The binder covers a patch of a DUF938 domain-containing protein from Ustilaginales: an exposed strand, one face of a nearby helix and the surrounding loops. The strand offers backbone hydrogen-bonding groups, the helix mixes a leucine with polar side chains, and the loops present arginines, an aspartate and a tyrosine. All structures and binding changes below are a computer model's predictions; none was measured.

Target sequence: MTTETAGSSESDAKYRSSWSLPGSAERNSQPIAEALSSLVSACSSDSLAHRPVILEVASGFGHQIHALASKHPHCHFCPSEADSYPRQQIDLRTAQLANVDKAESLDVLNQNDWLTLVHNVSGKQESMRAPEQDGLFDGVIACNLSHIAPWSVTESLFSHLDPRVGYVTQQGYRNLLRRDHGWIAIYGAFNENGEYTSQANANFDAEIRSRNPEFGLRDLQNQLVPLAARHGYALSQRIDMPAGNLLLIFHLHQE
Starting binder: MSKKIKSVEFKGIEVELNESENGDHVFYSISELLPEGEKQPLAAILKNSKEFKKIKKEVGVKDEELSDESMKKIGKKILKKAKKYKKKSKKL

This is the structural model for those sequences.
């Protein structure tokens, strides 16, 4: 049985294929929040008055950001989504959390969206970051994005986070992600070394490819690591997650 | 998809003036030109922003002049800010 009151008919049709069992995103959010806990806690600087700021791209309905922000009230969280209906759901879910912004409008492929986000976030940060702090964000999170989108979306994400790329803000030129301790966390289902890691993932890959030939599980070693390396990032952690998924942490390569 | 309105090149750098897909915003993108027509993005800024208005004042460019010279001055100023930032942030 489907509900016919899930917002406008346009929003309902667009998100019908993502309808899963009730509560599944909420159930997945606790393991992700637990796995990220040390990274999020370590964003704090003990020598400066500094509140960590973490961006989530493609936040969906806000389950992940809600779990993280509830667990880490000292950190500030910036969720985002390309479409207005998910953004409304994020805002409703996080309304009681003082450390979560209203969801930003962000299509990862859209340069104007990135510039608008930078303008909005940098305007808020004067009370949250010391003037000398590197970057706009201490961390960036992308959950279940790379396989349910064209590869160009993941390419765009790393391109914007590349330390060679920056934006002129009210505080001056800034990179999006701080260079010294900034991290990129990518969660989802992945292939490894050209192979599926489970039969469930092989079945999932076939299903999503049948919905859109540009979708599909990406390969950690053959696609994601080389892409990250082209933008200066190295894989620093590979964490096994429930249901055959991975949490992948990237930092800038140290020489 | 953004649409390029005008671009200028100098010393291996391209400065582009772009209009967003919906036409609400216009922005400058600065890239390093690489072999075989590839580009490395370096910086971007919204044209209708306090940040950009400040840059225009610093380099003496008026809003209505989209000359090659004006765009080169804007690009050079932004790249100087990027260089200063990268030097400062190595110490953090």
């Amino acid at each position: 049985m489907t509900t016919e009151t899930a917002g406008s008919s346009e929003s309902d049709a667009k998100y019908r294929s993502s309808w899963s069992l009730p509560g599944s995103a909420e159930r997945n959010s606790q393991p992700i929040a637990e796995a990220l806990s040390s990274l999020v806690s370590a964003c704090s600087s003990d020598s400066l008055a500094h509140r960590p700021v973490i961006l989530e791209v493609a936040s969906g309905f806000g389950h992940q950001i809600h779990a993280l922000a509830s667990k880490h009230p000292h950190c500030h969280f910036c969720p985002s989504e390309a479409d207005s209906y998910p953004r409304q759901q994020i805002d409703l879910r996080t309304a009681q959390l003082a450390n979560v912004d209203k969801a930003e409008s962000l299509d990862v492929l859209n340069q104007n969206d990135w510039l608008t986000l930078v303008h909005n976030v940098s305007g808020k940060q004067e009370s949250m970051r010391a003037p000398e702090q590197d970057g706009l964000f201490d961390g960036v999170i992308a959950c279940n994005l790379s396989h349910i989108a064209p590869w160009s979306v993941t390419e765009s994400l790393f391109s914007h986070l590349d330390p060679r790329v920056g934006y002129v803000t009210q505080q001056g030129y800034r990179n999006l992600l701080r260079r010294d301790h900034g991290w990129i966390a990518i969660y989802g289902a992945f292939n490894e070394n050209g192979e599926y890691t489970s039969q469930a993932n092989a079945n999932f890959d076939a299903e999503i490819r049948s919905r859109n030939p540009e979708f599909g599980l990406r390969d950690l070693q053959n696609q994601l690591v080389p892409l990250a390396a082209r933008h200066g990032y190295a894989l620093s952690q590979r964490i096994d997650m429930p249901a055959g998924n991975l949490l992948l942490i990237f930092h800038l390569h140290q020489e | 998809m953004s649409k390029k309105i005008k671009s200028v090149e100098f010393k291996g750098i391209e400065v582009e003036l772009n209009e967003s897909e919906n036409g609400d915003h216009v922005f400058y993108s600065i890239s390093e030109l690489l072999p075989e027509g590839e580009k490395q993005p370096l910086a971007a800024i919204l044209k209708n922003s306090k940040e950009f208005k400040k840059i225009k004042k610093e380099v003496g460019v008026k809003d209505e002049e989209l000359s090659d010279e004006s765009m080169k001055k804007i690009g050079k100023k932004i790249l100087k800010k990027a260089k200063k930032y990268k030097k400062k942030s190595k110490k953090l």

In the starting model, the binder's fourth strand paired backbone to backbone with the target strand at Gly166 and Val168. Binder Phe27 and Leu46 met target Leu115, while Tyr85, on the binder's second helix, hydrogen-bonded to target Asp134. This was the first running best.

Design 1: A82R

This substitution sat on the binder's second helix, where Ala82 rested against target Tyr173. The A82R variant was thought to leave this binder better able to bind the target, by a plain margin, and it became the running best. Arg82 stayed against Tyr173 and hydrogen-bonded to it and to the backbone of target Arg164. Probably the longer, polar side chain reached partners that alanine could not.

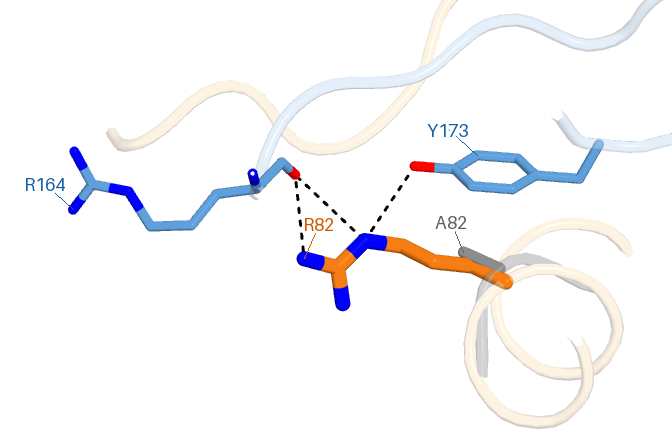
A82R with target Arg164 and Tyr173; old side chain gray, new one orange, target residues blue. In every panel, a dashed line is a polar contact in that particular model; some don't hold up in repeat predictions, and the text doesn't count them.

Design 2: Q40L, L42V, E51N, K88R

Gln40 hydrogen-bonded to target Arg164. Leu42 held backbone hydrogen bonds to Gly166 and Tyr173, and Lys88 one to Arg179. Glu51, on the first helix, hydrogen-bonded to target His119 and lay against Val168, Thr169 and Gln170. Computed for Q40L, L42V, E51N and K88R together: weaker binding to the target, so the running best stood. Leu40 still touched Arg164 but without the hydrogen bond, Val42 kept its backbone bonds, Asn51 swapped His119 for the backbone of Thr169, and Arg88 made only marginal contact. Lost polar pairing at Arg164 and His119 may have contributed, though the four cannot be separated.

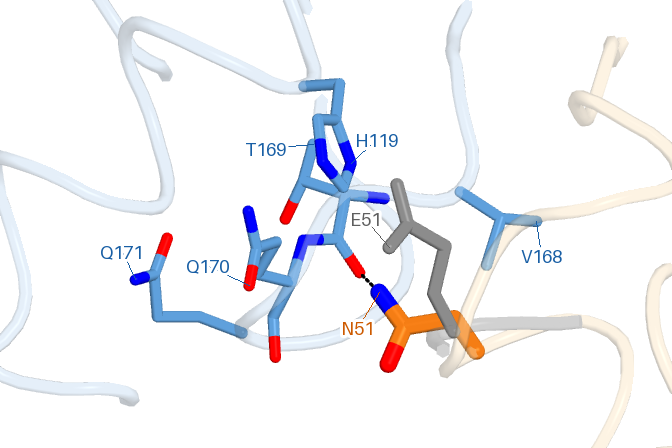
E51N, with target His119, Val168, Thr169, Gln170 and Gln171.

Design 3: F27L, S31N, I45A, K91L

Phe27 lay on target Gln111 and Leu115, and Ile45 on Val168. Ser31 and Lys91 had no steady target contact. If the F27L, S31N, I45A, K91L design is tested, it should come out ahead of the running best, again by a plain margin; it was carried forward. Leu27 added contact with Asn112, and Ala45 still met Val168. Nearby, binder Ile55 reached Val168, while Ile78 and Lys81 reached Tyr173. Smaller side chains may have let their neighbours settle closer, but no single substitution can be credited.

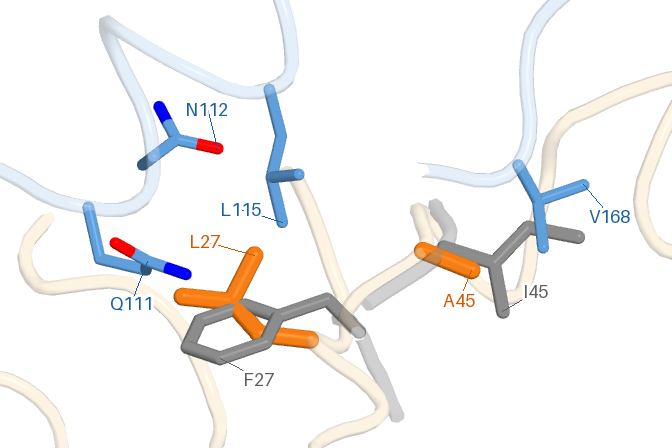
F27L and I45A, with target Gln111, Asn112, Leu115 and Val168.

Design 4: L27N, A43L, L46R, E51V

Leu27 touched target Gln111, Asn112 and Leu115; Ala43 touched Tyr173; Leu46 touched Leu115; Glu51 still bonded to His119. Carrying these four substitutions, the binder was predicted to form an interaction with the target far weaker than that of the running best, which was retained. The whole pose shifted. Asn27 hydrogen-bonded to Asn112, Leu43 met Gly166 and Tyr173, Arg46 touched Leu115 and His119, and Val51 kept only Val168. Replacing two leucines beside Leu115 with polar side chains probably cost nonpolar contact, though the other changes may matter too.

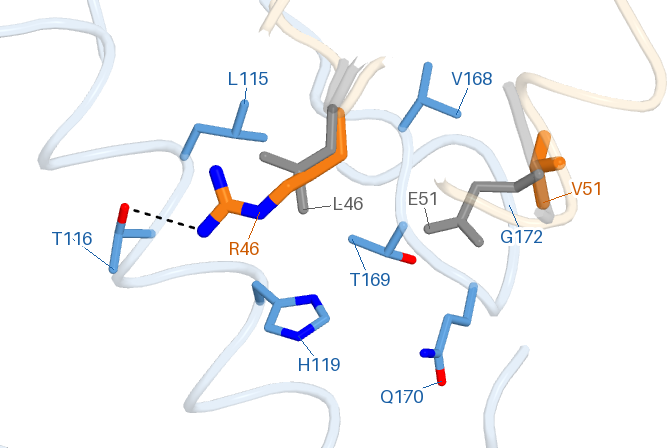
E51V and L46R, the old binder laid onto the new pose, with target Leu115, Thr116, His119, Val168, Thr169, Gln170 and Gly172.

Design 5: A43G, A45I, E51Q, K86V

Ala43 rested on target Tyr173, Ala45 on Val168, and Glu51 on its His119 patch. Lys86 sat near Arg179, a like charge. Mutant A43G, A45I, E51Q, K86V; the target binding was predicted to be greatly diminished, and the running best stayed. Gly43 and Val86 made only slight contact. Ile45 still met Val168, and Gln51 kept its neighbours but not the His119 hydrogen bond. Trading glutamate's charge for a neutral amide may have weakened that pairing, one possible factor among four.

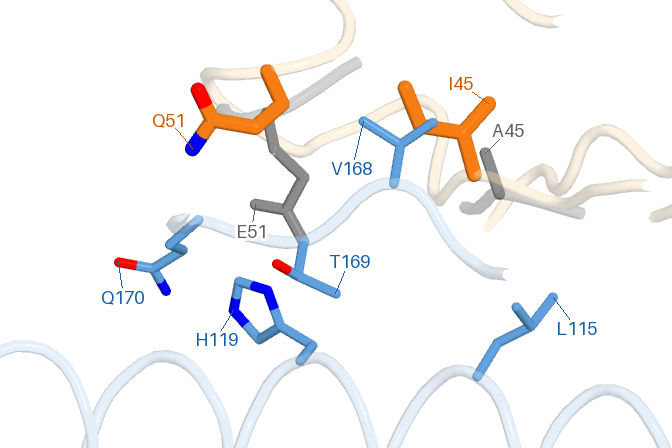
E51Q and A45I, with target Leu115, His119, Val168, Thr169 and Gln170.

Design 6: L42V, K81R, K86Q, K88R

Leu42 supplied its backbone bonds, Lys81 lay on target Tyr173, Lys86 sat near Arg179, and Lys88 now had no steady contact. Together, these substitutions may render the binder, relative to the running best, less potent at binding the target, by a plain margin; they were dropped. Val42 kept the backbone bonds and Arg81 stayed on Tyr173, while Gln86 and Arg88 touched the target only lightly. Elsewhere, Glu51 lost its hydrogen bond to His119 and Lys50 its bond to Gln170, which may explain the drop.

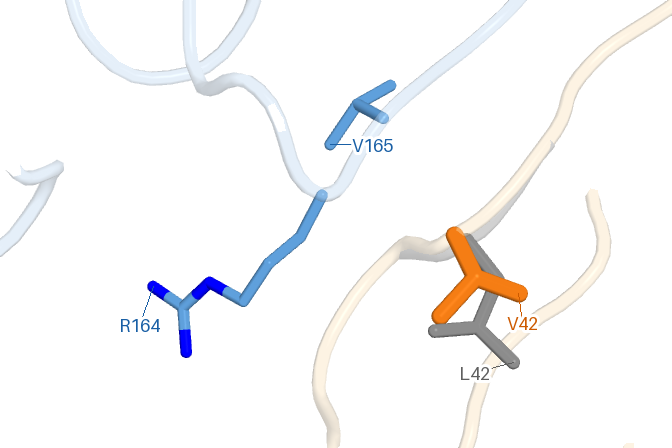
L42V, with target Arg164 and Val165.

Design 7: S89N

Ser89, in the loop after the second helix, touched target Arg179. The S89N variant was thought to leave this binder about as able to bind the target, and the running best was unchanged. Asn89 met Asp134 and made a backbone hydrogen bond to Arg179, but Tyr85 lost its own contacts with Arg179. The gain and loss may have cancelled.

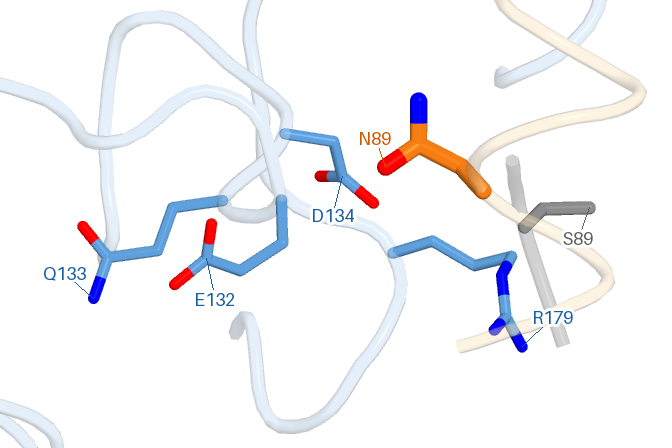
S89N, with target Glu132, Gln133, Asp134 and Arg179.

Design 8: E21R, A45V, L46Q, Y85M

Glu21 only brushed target Asn110, while Ala45 met Val168 and Leu46 met Leu115. Tyr85 hydrogen-bonded to Asp134 and to the backbone of Gly135 and Asn175, and also lay against Tyr173 and Arg174. Computed for the four together: much weaker binding to the target, so none was kept. Arg21 gained a salt bridge with Asp107, Val45 held Val168, and Gln46 hydrogen-bonded to Asn112 and Thr116. Met85 kept some contact but none of the hydrogen bonds. Methionine has no hydroxyl to replace tyrosine's, a likely part of the loss.

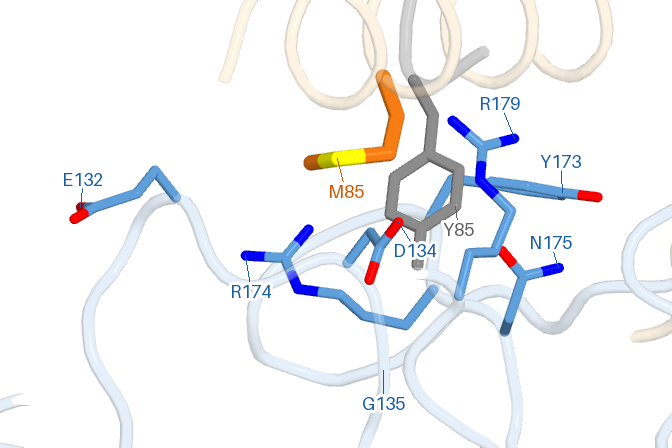
Y85M, with target Glu132, Asp134, Gly135, Tyr173, Arg174, Asn175 and Arg179.

Design 9: K86L

Lys86, on the second helix, sat close to the like charge of target Arg179. If K86L is tested, it should come out far behind the running best, which was kept. Leu86 only grazed Pro163, Arg164 and Arg179. Ser20 lost Asn112, and Tyr85 lost its backbone hydrogen bond to Arg179. These contacts do not fully explain so large a drop.

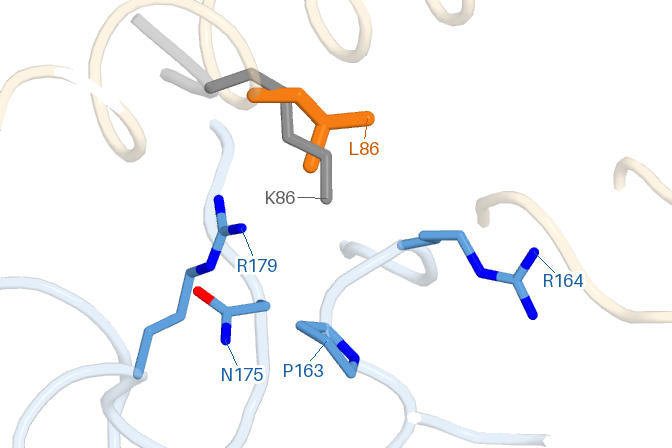
K86L, with target Pro163, Arg164, Asn175 and Arg179.

Design 10: P41M, L42N, A43G, K86Q

Pro41 lightly touched target Arg164 and Val165; Leu42, Ala43 and Lys86 were placed as before. Carrying all four substitutions, the binder was predicted to form an interaction with the target far weaker than that of the running best, which stood. Met41 turned to Gln111, Asn42 kept its backbone bonds, and Gly43 and Gln86 made slight contact. Losing alanine's methyl group against Tyr173 may have hurt, but the set cannot be untangled.

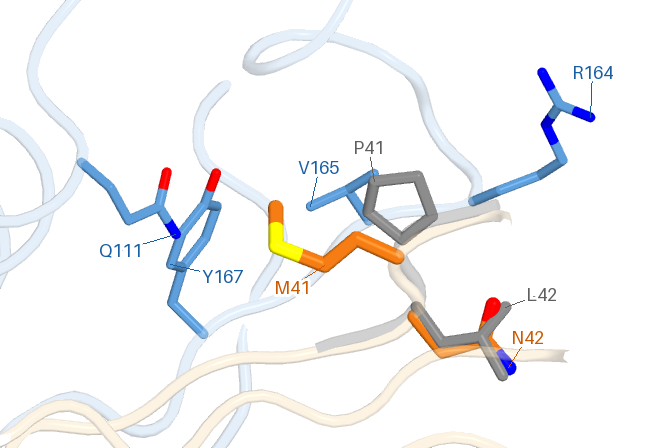
L42N and P41M, with target Gln111, Arg164, Val165 and Tyr167.

Design 11: S29N

Ser29, on the third strand, had no steady target contact. Mutant S29N; the target binding was predicted to be greatly diminished, and the substitution was discarded. The model could not place this variant reliably, so there were no new contacts to read, and the old ones do not explain the result.

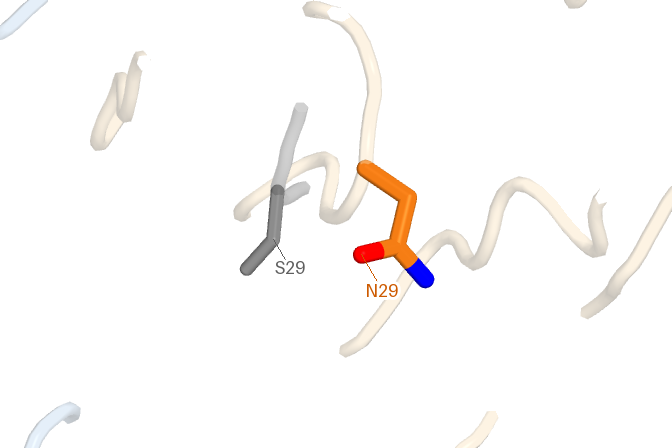
S29N, the variant laid onto the earlier design's pose, with no target residue close enough to draw.

Design 12: A43I, A44R, K86F, K88Q

Ala43 lay on target Tyr173. Ala44 touched Leu115 and Tyr167 and paired by backbone with Gly166 and Val168. Lys86 neighboured Arg179, and Lys88 touched nothing steadily. The combination may render the binder, relative to the running best, far less potent at binding the target; it was not kept. Again no trustworthy placement emerged. Arginine's bulk and charge may fit poorly where small Ala44 sat, though the other three could also contribute.

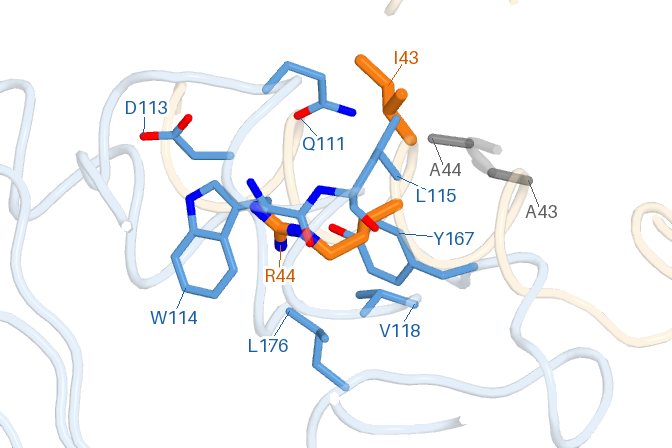
A44R and A43I, the variant laid onto the earlier design's pose, with target Gln111, Asp113, Trp114, Leu115, Val118, Tyr167 and Leu176.

Design 13: K90Y

Lys90, near the binder's end, had no steady target contact. The K90Y variant was thought to leave this binder about as able to bind the target, so the running best remained. Tyr90 lay against Arg179, but Ser89 gave up its contact there. One contact may simply have replaced another.

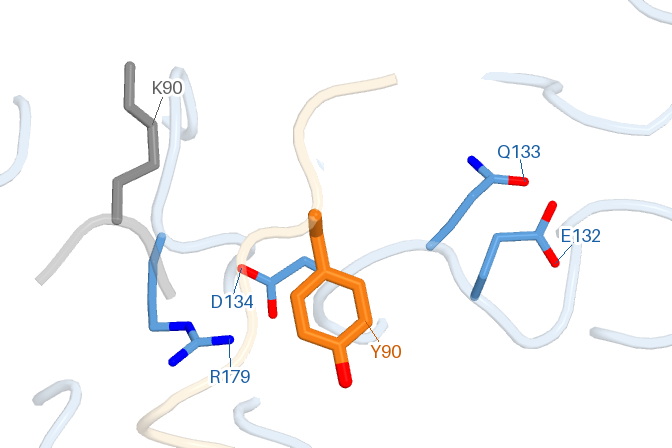
K90Y, the old binder laid onto the new pose, with target Glu132, Gln133, Asp134 and Arg179.

Design 14: H25F, E36D, K86L, S89V

His25 touched target Asn112, Glu36 touched nothing steadily, Lys86 sat near Arg179, and Ser89 lay on Arg179. Computed for this set: much weaker binding to the target, and the running best held. The pose shifted. Phe25 moved to Thr116 and His119, Leu86 met Arg164, Val89 stayed on Arg179, and Asp36 remained without contact. Gln40 lost its hydrogen bond to Arg164, which may be part of the cost.

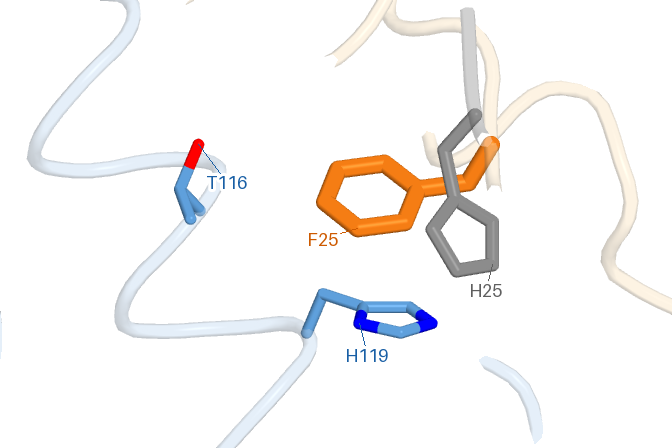
H25F, the old binder laid onto the new pose, with target Thr116 and His119.

Design 15: Y28L, A44G, K86L, S89N

Tyr28 had no steady target contact; Ala44, Lys86 and Ser89 held their usual places. If this four-substitution design is tested, it should come out behind the running best, by a plain margin, so it was not adopted. The pose shifted. Leu28 skimmed Leu115, Leu86 met Arg164, and Asn89 hydrogen-bonded to Arg179. Gly44 kept its backbone pairing but lost its contacts with Leu115 and Tyr167, perhaps because glycine has no side chain to offer.

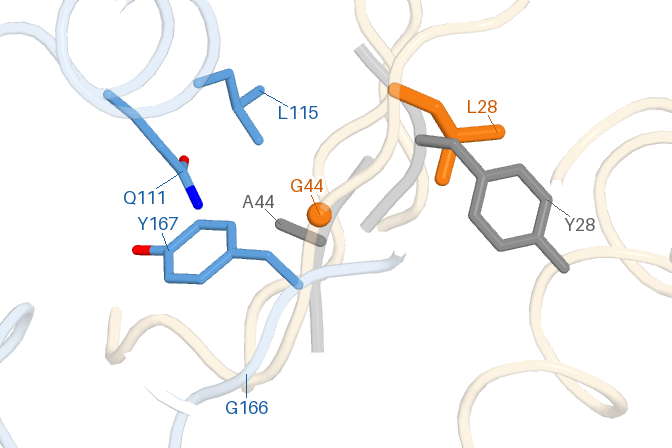
A44G and Y28L, with target Gln111, Leu115, Gly166 and Tyr167.

The overall best

The best design was the third, carrying A82R, F27L, S31N, I45A and K91L. It was predicted to bind far better than the start.

Final binder: MSKKIKSVEFKGIEVELNESENGDHVLYSINELLPEGEKQPLAAALKNSKEFKKIKKEVGVKDEELSDESMKKIGKKILKKRKKYKKKSKLL

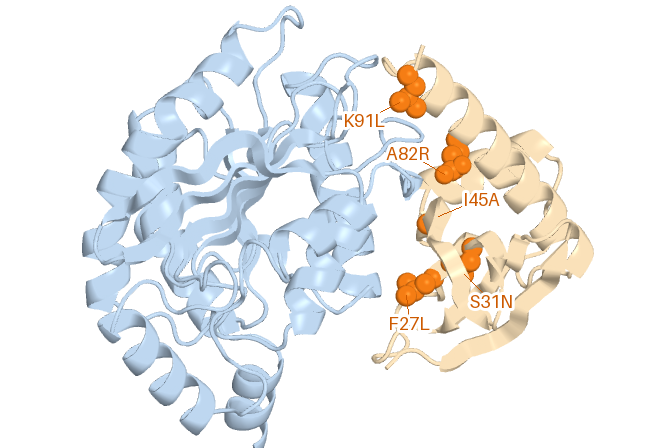
The whole final complex, target pale blue and binder pale orange, with side chains that differ from the start as orange spheres.

What this target wants from a binder

The predictions favor a binder strand that pairs with target Gly166 and Val168 and carries small side chains. Alanine served at 43, 44 and 45, and every set that changed one of them from the running best fell, though always in company. Near target Leu115, they favor leucine at 27 and 46; polar replacements appeared only in losing sets.

On the helices, Arg82 has the clearest support, having been tried alone. Glu51 facing His119 and Tyr85 facing Asp134 look worth keeping, but their replacements were never isolated. Keep Lys86 too: K86L alone was predicted to be far worse, despite the nearby Arg179. Avoid S29N, for reasons the contacts don't show. Positions 89 and 90 look more tolerant, since S89N and K90Y each came out about level.